Mutations in an antibody Fv directed at a rosid S-protein homolog

The target, an S-protein homolog from rosids or possibly one domain of it, has the sequence: MTTRSLWFLTMFLLVLSRCEGWMFPKTQTVNVTNVLGLDLTVHCKSKDDDLGVKLLHHNGYFTFRFKPNFVDNTLFYCSFAWKNNFHWFDIYSVQRDDDKCDDNYCSWIVQPLGPCMWNKDKKIFNDCFPWNKA

The starting antibody Fv has the sequence: VH: QVQLQQPGTDLVKPGASVKLSCKASGYTFTDYTIHWVKQRPGQGLEWIGNIFPHNSLSNQNEKFKNKATLTVDKSSSTAYMHLSSLTSEDSAVYYCAIEQGDTDYWGQGTTLTVSS VL: DIVMTQSQKFMSTSVGDRVSVTCKASQNIDEAVAWYQQKPGQSPKALIYSADNRASGVPDRFTGSGSGTDFTLTISDVQSEDLTEYFCEQLYTLHATFGGGTKLEIK

Predicted starting complex, target first:
């Protein structure tokens, strides 16, 4: 192997290692906790996955994990139902959430006016969103 | 069979700190949020905060932001509340509680006395 | 913060009577109200959640009603063991708040 060939291989490997984080995104975890004071039915889906129906008692939670796809802009959308209420919300969106989750852990609480995400900088659930419009 | 065990009493001096415990049994510890409630004689119930044992995130009443720190130890199924810079205003009964389905479970409360 | 007001600190009643304990929220909280009973020297116990749902093991004589800002706990056929203290709690926000309490007394 020539000195020039080794130098090109070394430079190629260095370029690949710098791109690894961009091309191979880290697993995200989404946690959803019911703080409504009553039973909540949640059903989340993405383009490729149906996570099934979850019944969450008050303070109950569920989690799911995935690797985001930045080309297709990974989206998980969910229905939320309790008593006479029915709402939709995009619980994970690459565009909105890529840099907001705390160490790839996106924590949400479900309140009557909408869900709130854990704010990693302020250490409180104050990133609140209205339900999607019908 | 769900139980939340709290020490019955604790006596501390002003300016000190105390760590109150709440040991859970009879259920899966990480499945339910633990609430902490303060009750002074004649003043009713006051929510201090809660902690989600599954991810150790906590939320607190602003009034207690610099007074109370909530933690959990999953290995011992125990929740803790650390109270700092104690004054006579902190003398109270402190409860831990969970809600499971359509029922609740409360500890028997720890009576904290702050006295010189 | 959402303030929960129980305007009556004390209420007099007799065994066998019907009594209503009221609670008013400072804003609309839908049905996100719980009611608790506390006997002297004991921890609180949930009676009603979601404004009108009876907790497990709670006698039928306890009923809850209301929506929005005005909530009521009604005790029909009052028993001697019911002559104790009752609190409302809002669960509409993460920062839960309690009412000041209402003590039911004889007479």
């Amino acid at each position: 192997m020539t000195t020039r060939s080794l130098w090109f291989l070394t430079m190629f490997l260095l370029v690949l290692s710098r791109c690894e984080g961009w091309m191979f995104p880290k697993t995200q975890t989404v946690n959803v906790t019911n703080v409504l004071g009553l039973d909540l039915t949640v059903h989340c889906k993405s383009k490729d996955d149906d996570l099934g129906v979850k019944l969450l008692h008050h303070n109950g939670y569920f989690t799911f994990r995935f690797k985001p796809n930045f080309v297709d802009n990974t989206l998980f959308y969910c229905s939320f139902a309790w008593k006479n209420n029915f709402h939709w919300f995009d619980i994970y969106s690459v565009q909105r959430d890529d840099d907001k989750c705390d160490d790839n852990y996106c924590s949400w609480i479900v309140q009557p006016l909408g869900p709130c995400m854990w704010n990693k900088d302020k250490k409180i659930f104050n990133d609140c969103f209205p339900w999607n419009k019908a | 069979q769900v139980q939340l065990q709290q020490p019955g009493t604790d006596l501390v001096k002003p300016g000190a700190s105390v760590k109150l415990s709440c040991k859970a049994s009879g259920y899966t510890f990480t499945d339910y949020t633990i609430h902490w409630v303060k009750q002074r004689p004649g003043q009713g119930l006051e929510w201090i905060g809660n902690i989600f044992p599954h991810n150790s995130l906590s939320n607190q009443n602003e009034k207690f932001k610099n007074k109370a720190t909530l933690t959990v130890d999953k290995s011992s199924s125990t929740a803790y509340m650390h109270l700092s810079s104690l004054t006579s205003e902190d003398s109270a009964v402190y409860y831990c509680a969970i809600e499971q389905g359509d029922t609740d479970y409360w500890g028997q409360g720890t009576t904290l006395t702050v006295s010189s | 913060d959402i303030v929960m007001t129980q305007s009556q600190k004390f209420m007099s009643t007799s065994v066998g009577d019907r009594v209503s304990v009221t609670c008013k929220a400072s804003q609309n909280i839908d049905e996100a109200v719980a009611w608790y009973q506390q006997k002297p020297g004991q921890s609180p116990k949930a009676l009603i959640y979601s404004a009108d749902n009876r907790a497990s093991g709670v006698p039928d004589r306890f009923t809850g009603s209301g929506s929005g800002t005005d909530f009521t706990l009604t005790i029909s056929d009052v028993q001697s063991e019911d002559l104790t203290e009752y609190f409302c709690e809002q669960l509409y926000t993460l920062h839960a708040t309690f009412g000041g309490g209402t003590k039911l007394e004889i007479k």

Residues are numbered sequentially along each chain, not by an antibody scheme. Binder residues carry the prefix VH or VL, and all others belong to the target. The structures and binding effects described here are computed by a structure prediction model, so they are plausible estimates and not measurements.

The site spans target strands bearing N31, T33, N59, Y61, Y105 and I109, and loops bearing V35 to L38, H58, K83, P112, W118 and F125. In the starting model, CDR-H2 lies across a largely aromatic surface, while CDR-H1 and CDR-H3 hydrogen-bond to target N59 and H58, respectively. CDR-L3 covers V35, G37, I109 and P112, and CDR-L2 meets L38 and K83. Each variant is built on the running best, initially the starting Fv, and compared with it.

Following VL D52K, the complex shows impaired predicted binding. The original aspartate in CDR-L2 forms a salt bridge with target K83, whereas the lysine variant cannot be placed reliably on the target. Repulsion between the two positive charges is a likely cause. The starting Fv remains the running best.

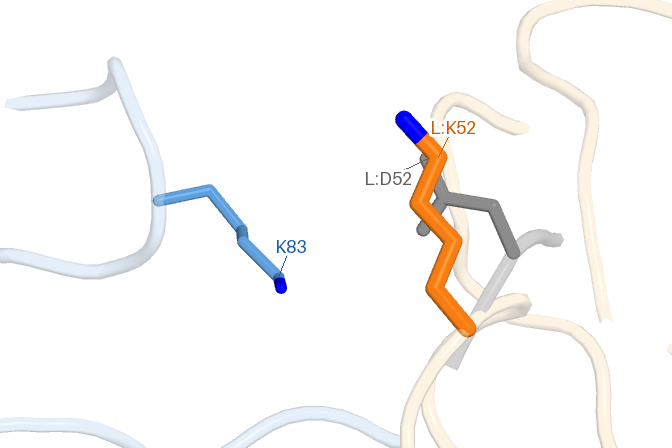
VL D52K is shown beside target K83, with the old side chain in gray, the new one in orange and the target residue in blue. Throughout, dashed lines are the polar contacts of just the one model drawn; a bond that most other predictions lack is treated as absent in the text.

The modeled interface after VH N55Q is plausibly far more stable. Asparagine at this CDR-H2 position rests against target Y105. Glutamine keeps that contact, packs against N31 and hydrogen-bonds to S107, probably because its extra methylene carries the amide farther across the strands. The gain comes despite the loss of the VL D52 salt bridge and of packing by VH L57 on F125 and VL L94 on I109. This variant becomes the running best.

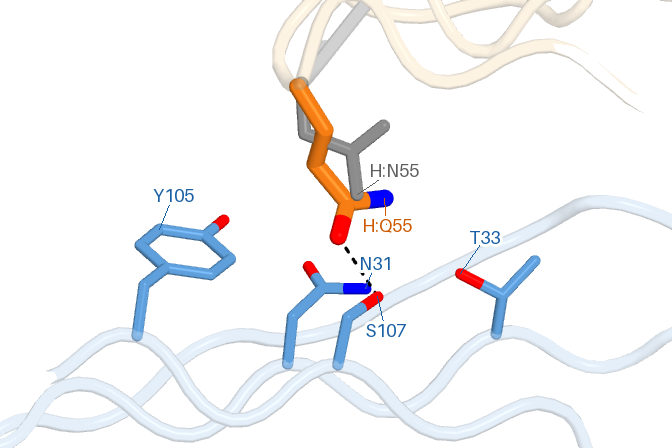
VH N55Q is shown with target N31, T33, Y105 and S107.

Once VH T33S is in the sequence, affinity is expected to be lower. Both side chains contact target N59 from CDR-H1, but serine lacks a methyl group. Elsewhere, VH F52 leaves I109, while VH Q55 gains a hydrogen bond to N31. The branched threonine may help support neighboring packing, and it is retained.

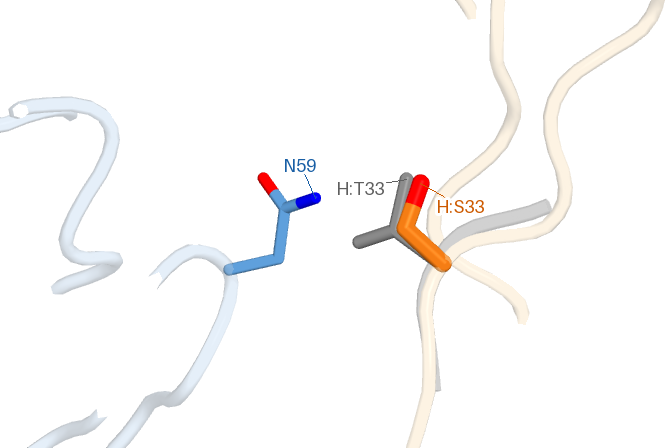
VH T33S is shown beside target N59.

Modeling VL L91Y suggests that it greatly impairs binding. The CDR-L3 leucine fits against target G37 and H58, and with tyrosine no dependable binding arrangement emerges. A rigid ring may be too bulky so close to the target backbone. The mutation is dropped.

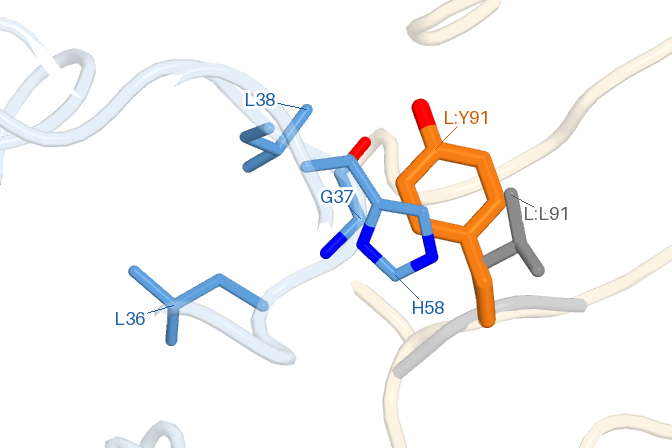
VL L91Y is laid onto the earlier design's pose, with target L36, G37, L38 and H58.

Binding is computed for VH H35L + VL L91W, which hurts it severely. In CDR-H1, histidine hydrogen-bonds to target N59, which the nonpolar leucine only grazes. Tryptophan preserves the VL L91 contacts with G37 and H58. VH E99 also loses a hydrogen bond to target N59, and VH N59 leaves F125, although VH Q55 bonds to N31 and VL L94 regains I109. Depriving target N59 of polar partners may be costly, but the two mutations cannot be judged separately, and neither is kept.

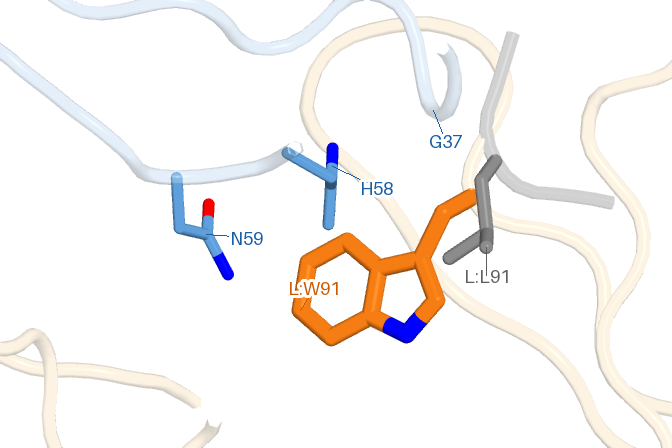
VL L91W is shown with target G37, H58 and N59.

Following VH D31I, predicted binding is much weaker. The CDR-H1 aspartate makes only glancing contact with target Y61, yet the isoleucine variant has no well-defined position on the target. That contact does not explain so large an effect, though an exposed hydrophobic side chain may suit this loop poorly. The aspartate stays.

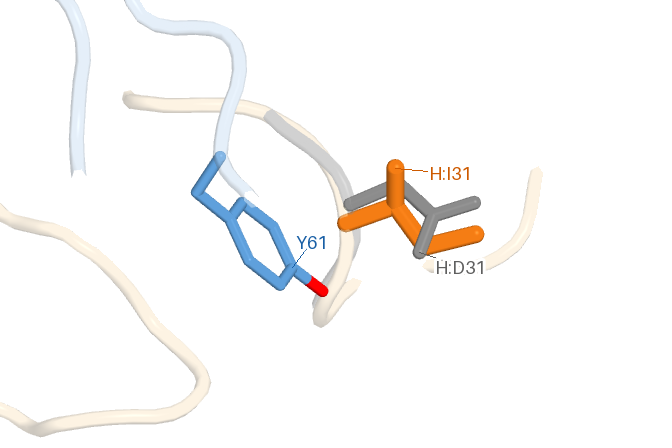
VH D31I is overlaid on the earlier design's pose beside target Y61.

The predicted interface after VH S58N + VL E31Q is much less stable. In the running best, VH S58 in CDR-H2 brushes target W118, and VL E31 in CDR-L1 lies against K83. The variant's placement is uncertain. Neutralizing the glutamate could remove an attraction to K83, but the serine replacement may also contribute. Both are discarded.

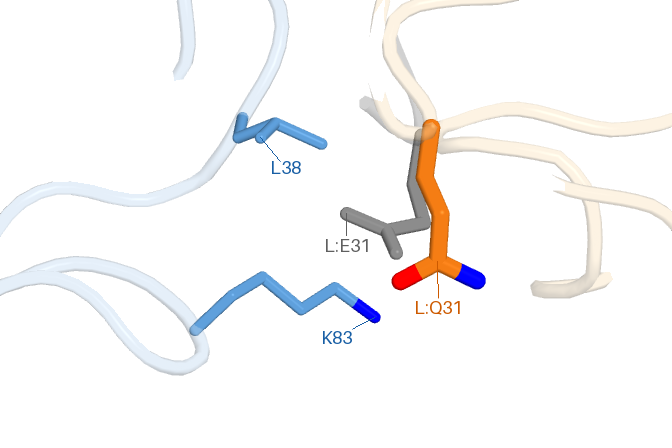
VL E31Q is laid onto the earlier design's pose, with target L38 and K83.

With VH T30I + VH F52I in the sequence, expected affinity is far lower. VH T30 in CDR-H1 scarcely reaches Y61, whereas VH F52 in CDR-H2 packs against target T33, I109 and F125. The double mutant yields no trustworthy complex. Isoleucine plausibly cannot cover this patch as a flat aromatic ring does, although that change is not tested alone. The running best is unchanged.

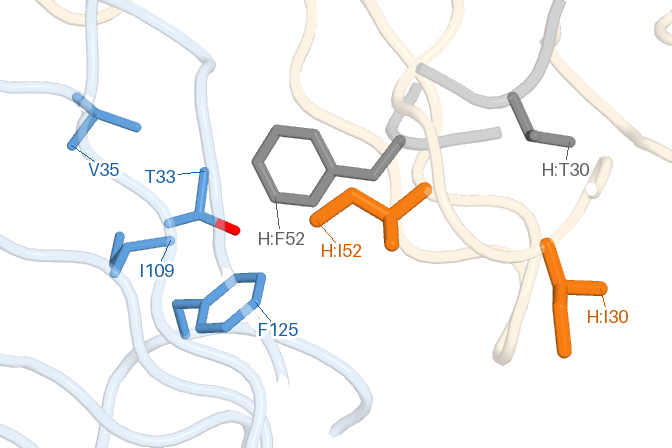
VH T30I + VH F52I is shown with target T33, V35, I109 and F125.

When VL Y92M is modeled, it appears to weaken binding sharply. The CDR-L3 tyrosine sits against target P112, and the methionine variant does not settle convincingly on the target. Aromatic rings pack favorably against proline, an interaction that a flexible methionine may reproduce poorly. Tyrosine is retained.

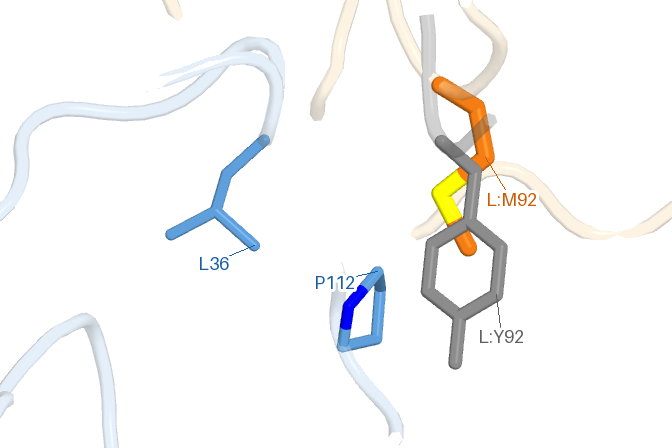
VL Y92M is shown with target L36 and P112.

Binding is evaluated for VL T93G, which is predicted to help. Threonine at this CDR-L3 position has only marginal contact with target Q111, while glycine forms a backbone-to-backbone hydrogen bond with V35. Removing the branched side chain probably lets the main chain turn or approach more closely. VH Q55 also gains a hydrogen bond to N31, VH L57 returns to F125, and VL A32 meets G37. In exchange, VH E99 loses its hydrogen bond to H58 and VL L91 its packing on G37. The mutation joins VH N55Q in the running best.

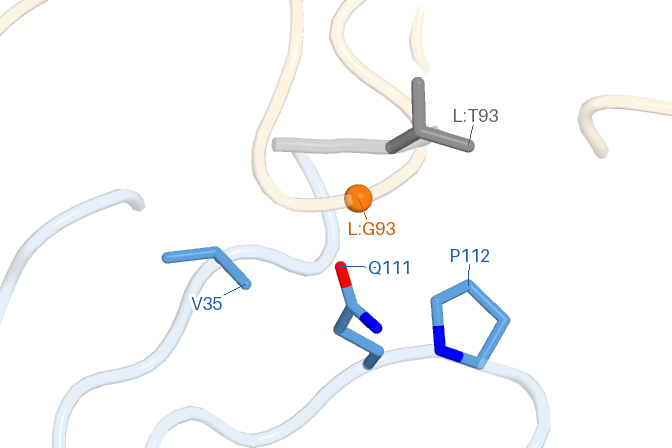
VL T93G is shown with target V35, Q111 and P112.

Following VH E99D, the modeled complex shows weaker binding. The CDR-H3 glutamate now only skims target H58 and N59, and the shorter aspartate makes no persistent contact. VH F52 shifts from I109 and F125 to target N59, and VH Q55 loses its bond to N31. These losses may outweigh a new VH T30 backbone bond to Y61 and the restored VL D52 salt bridge. Glutamate is kept.

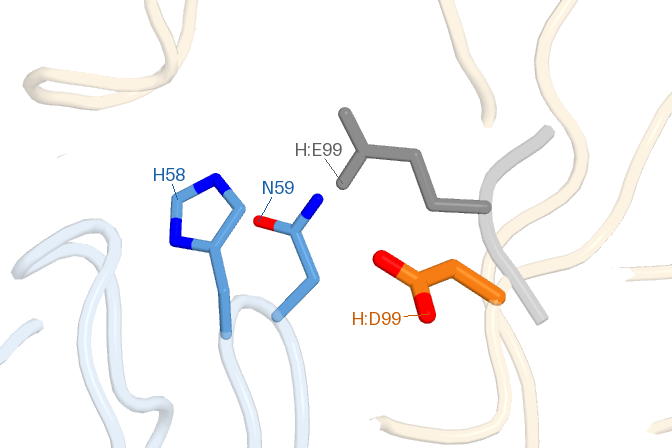
VH E99D is shown with target H58 and N59.

The computed interface after VL L91N is plausibly less stable. Leucine and asparagine both pack against target H58 and form a main-chain hydrogen bond with G37, so the local contacts do not explain the difference. Farther away, VH T30 and VH D31 gain bonds to Y61, and VH H54 switches its bond from N31 to Y105. VH N59 leaves F125, and VL L94 loses its backbone bond to Q111. Leucine may help seat CDR-L3, and it stays.

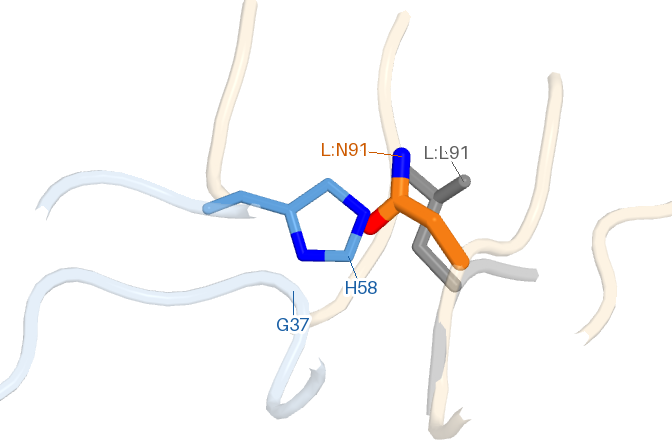
VL L91N is shown with target G37 and H58.

Once VH H54Y + VH Q55G is introduced, affinity is predicted to fall steeply. Both original CDR-H2 residues hydrogen-bond to target N31. The histidine also packs against Y61, while the glutamine bonds to S107 and lies against N31 and Y105. No reliable arrangement is found for the variant. Glycine cannot supply the glutamine's side-chain contacts, and tyrosine may not fit the histidine's space, so either could be responsible. Neither is carried forward.

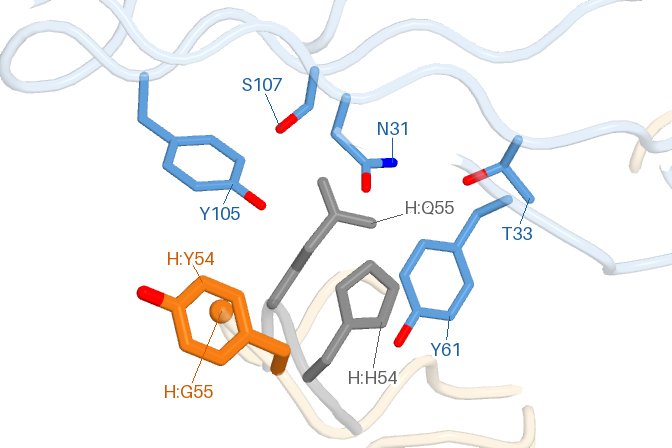
VH H54Y + VH Q55G is overlaid on the earlier design's pose, with target N31, T33, Y61, Y105 and S107.

In the model, VL D30W + VL E31W appears to impair binding greatly. VL D30 lies at the fringe of target L38, W82 and N85, and VL E31 contacts K83. With two tryptophans, the binding geometry is unresolved. The pair adds considerable bulk to CDR-L1 and removes negative charge near a lysine, and either effect could be unfavorable. The variant is set aside.

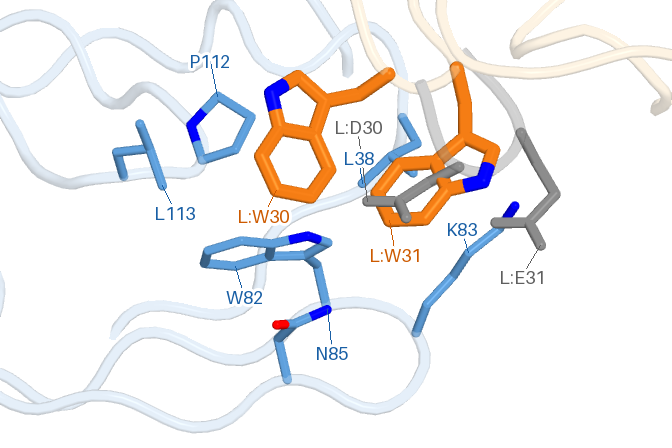
VL D30W + VL E31W is shown with target L38, W82, K83, N85, P112 and L113.

Binding is computed for VH Q55T + VL L91T, which hurts it substantially. In CDR-H2, threonine still touches target Y105 but lacks the hydrogen bonds to N31 and S107. In CDR-L3, threonine keeps the G37 and H58 contacts. VH F52 leaves I109 and VL L94 loses its bond to Q111, while VH T30 bonds to Y61 and VH H54 packs against N31. Lost reach at VH 55 fits the earlier advantage of glutamine over asparagine, but replacing VL L91 may also matter. Both mutations are dropped.

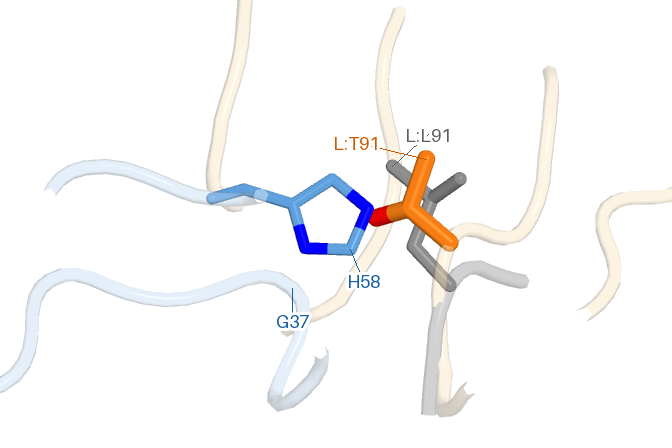
VL L91T is shown with target G37 and H58.

Following VH E99W, predicted binding is strongly impaired. Despite its size, tryptophan finds no lasting target contact in place of the glutamate's light touch on target H58 and N59. VH H54 trades its bond to N31 for one to Y105, VH D31 bonds to Y61, and VL L94 loses its bond to Q111. Since both a shorter acid and a large aromatic fare worse, glutamate may act indirectly by positioning the surrounding loops. It is retained.

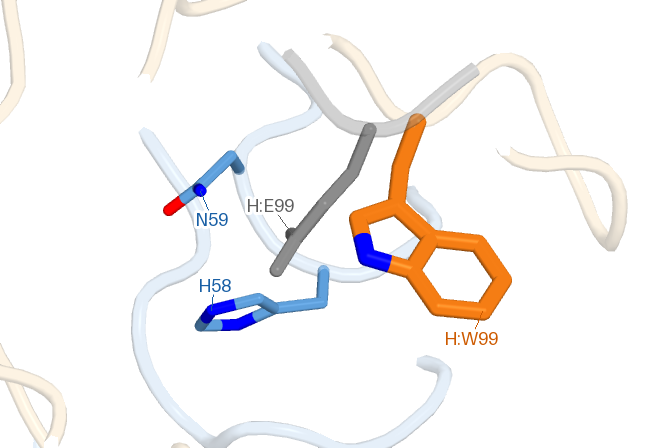
VH E99W is shown with target H58 and N59.

The modeled interface after VH L57K + VL D30E is plausibly more stable. In CDR-H2, lysine keeps the leucine's packing on target W118 and F125 and extends to S107, and its long aliphatic stem and positive tip may suit these aromatic rings. In CDR-L1, glutamate turns the aspartate's marginal contacts into packing on L38 and hydrogen bonds to W82 and N85, probably through its added length. VL A32 also gains contact with L38, while VH Q55 loses its hydrogen bond to N31. Neither mutation can be credited alone, and both enter the running best.

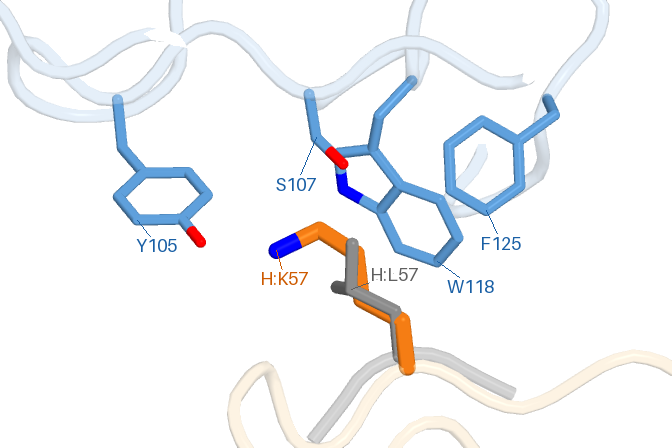
VH L57K is shown with target Y105, S107, W118 and F125.

The best design overall carries VH N55Q + VH L57K + VL D30E + VL T93G. It is predicted to bind far better than the starting Fv, and its interface is modeled with confidence.

Its sequence is: VH: QVQLQQPGTDLVKPGASVKLSCKASGYTFTDYTIHWVKQRPGQGLEWIGNIFPHQSKSNQNEKFKNKATLTVDKSSSTAYMHLSSLTSEDSAVYYCAIEQGDTDYWGQGTTLTVSS VL: DIVMTQSQKFMSTSVGDRVSVTCKASQNIEEAVAWYQQKPGQSPKALIYSADNRASGVPDRFTGSGSGTDFTLTISDVQSEDLTEYFCEQLYGLHATFGGGTKLEIK

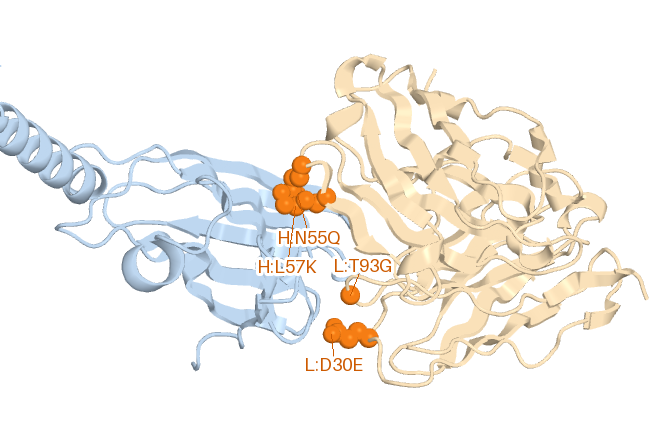
The whole final complex is shown with the target in pale blue, the binder in pale orange and the side chains that differ from the start as orange spheres.

The predictions favor a binder that combines packing on the target's nonpolar patches with polar side chains long enough to reach their partners. In VH, this means glutamine at 55 to reach S107, the clearest single gain, and retention of threonine at 33 and glutamate at 99. Paired mutations give less direct support for an aromatic ring at VH 52 over I109 and F125, hydrogen-bonding histidines at VH 35 and VH 54 facing target N59 and N31, and lysine at VH 57 along W118 and F125. In VL, the predictions favor leucine at 91 beside H58, tyrosine at 92 against P112, and glycine at 93 for backbone pairing with V35. Glutamates at VL 30 and VL 31 appear to suit the edge formed by W82, K83 and N85, again on paired evidence.

The predictions disfavor a positive charge at VL 52 near K83, isoleucine at VH 31, and aromatic or small polar replacements at VL 91. They also argue against shortening VH 55 or adding large rings at VH 99 and in CDR-L1. On this target, modest added reach and a close backbone approach are expected to serve better than added bulk.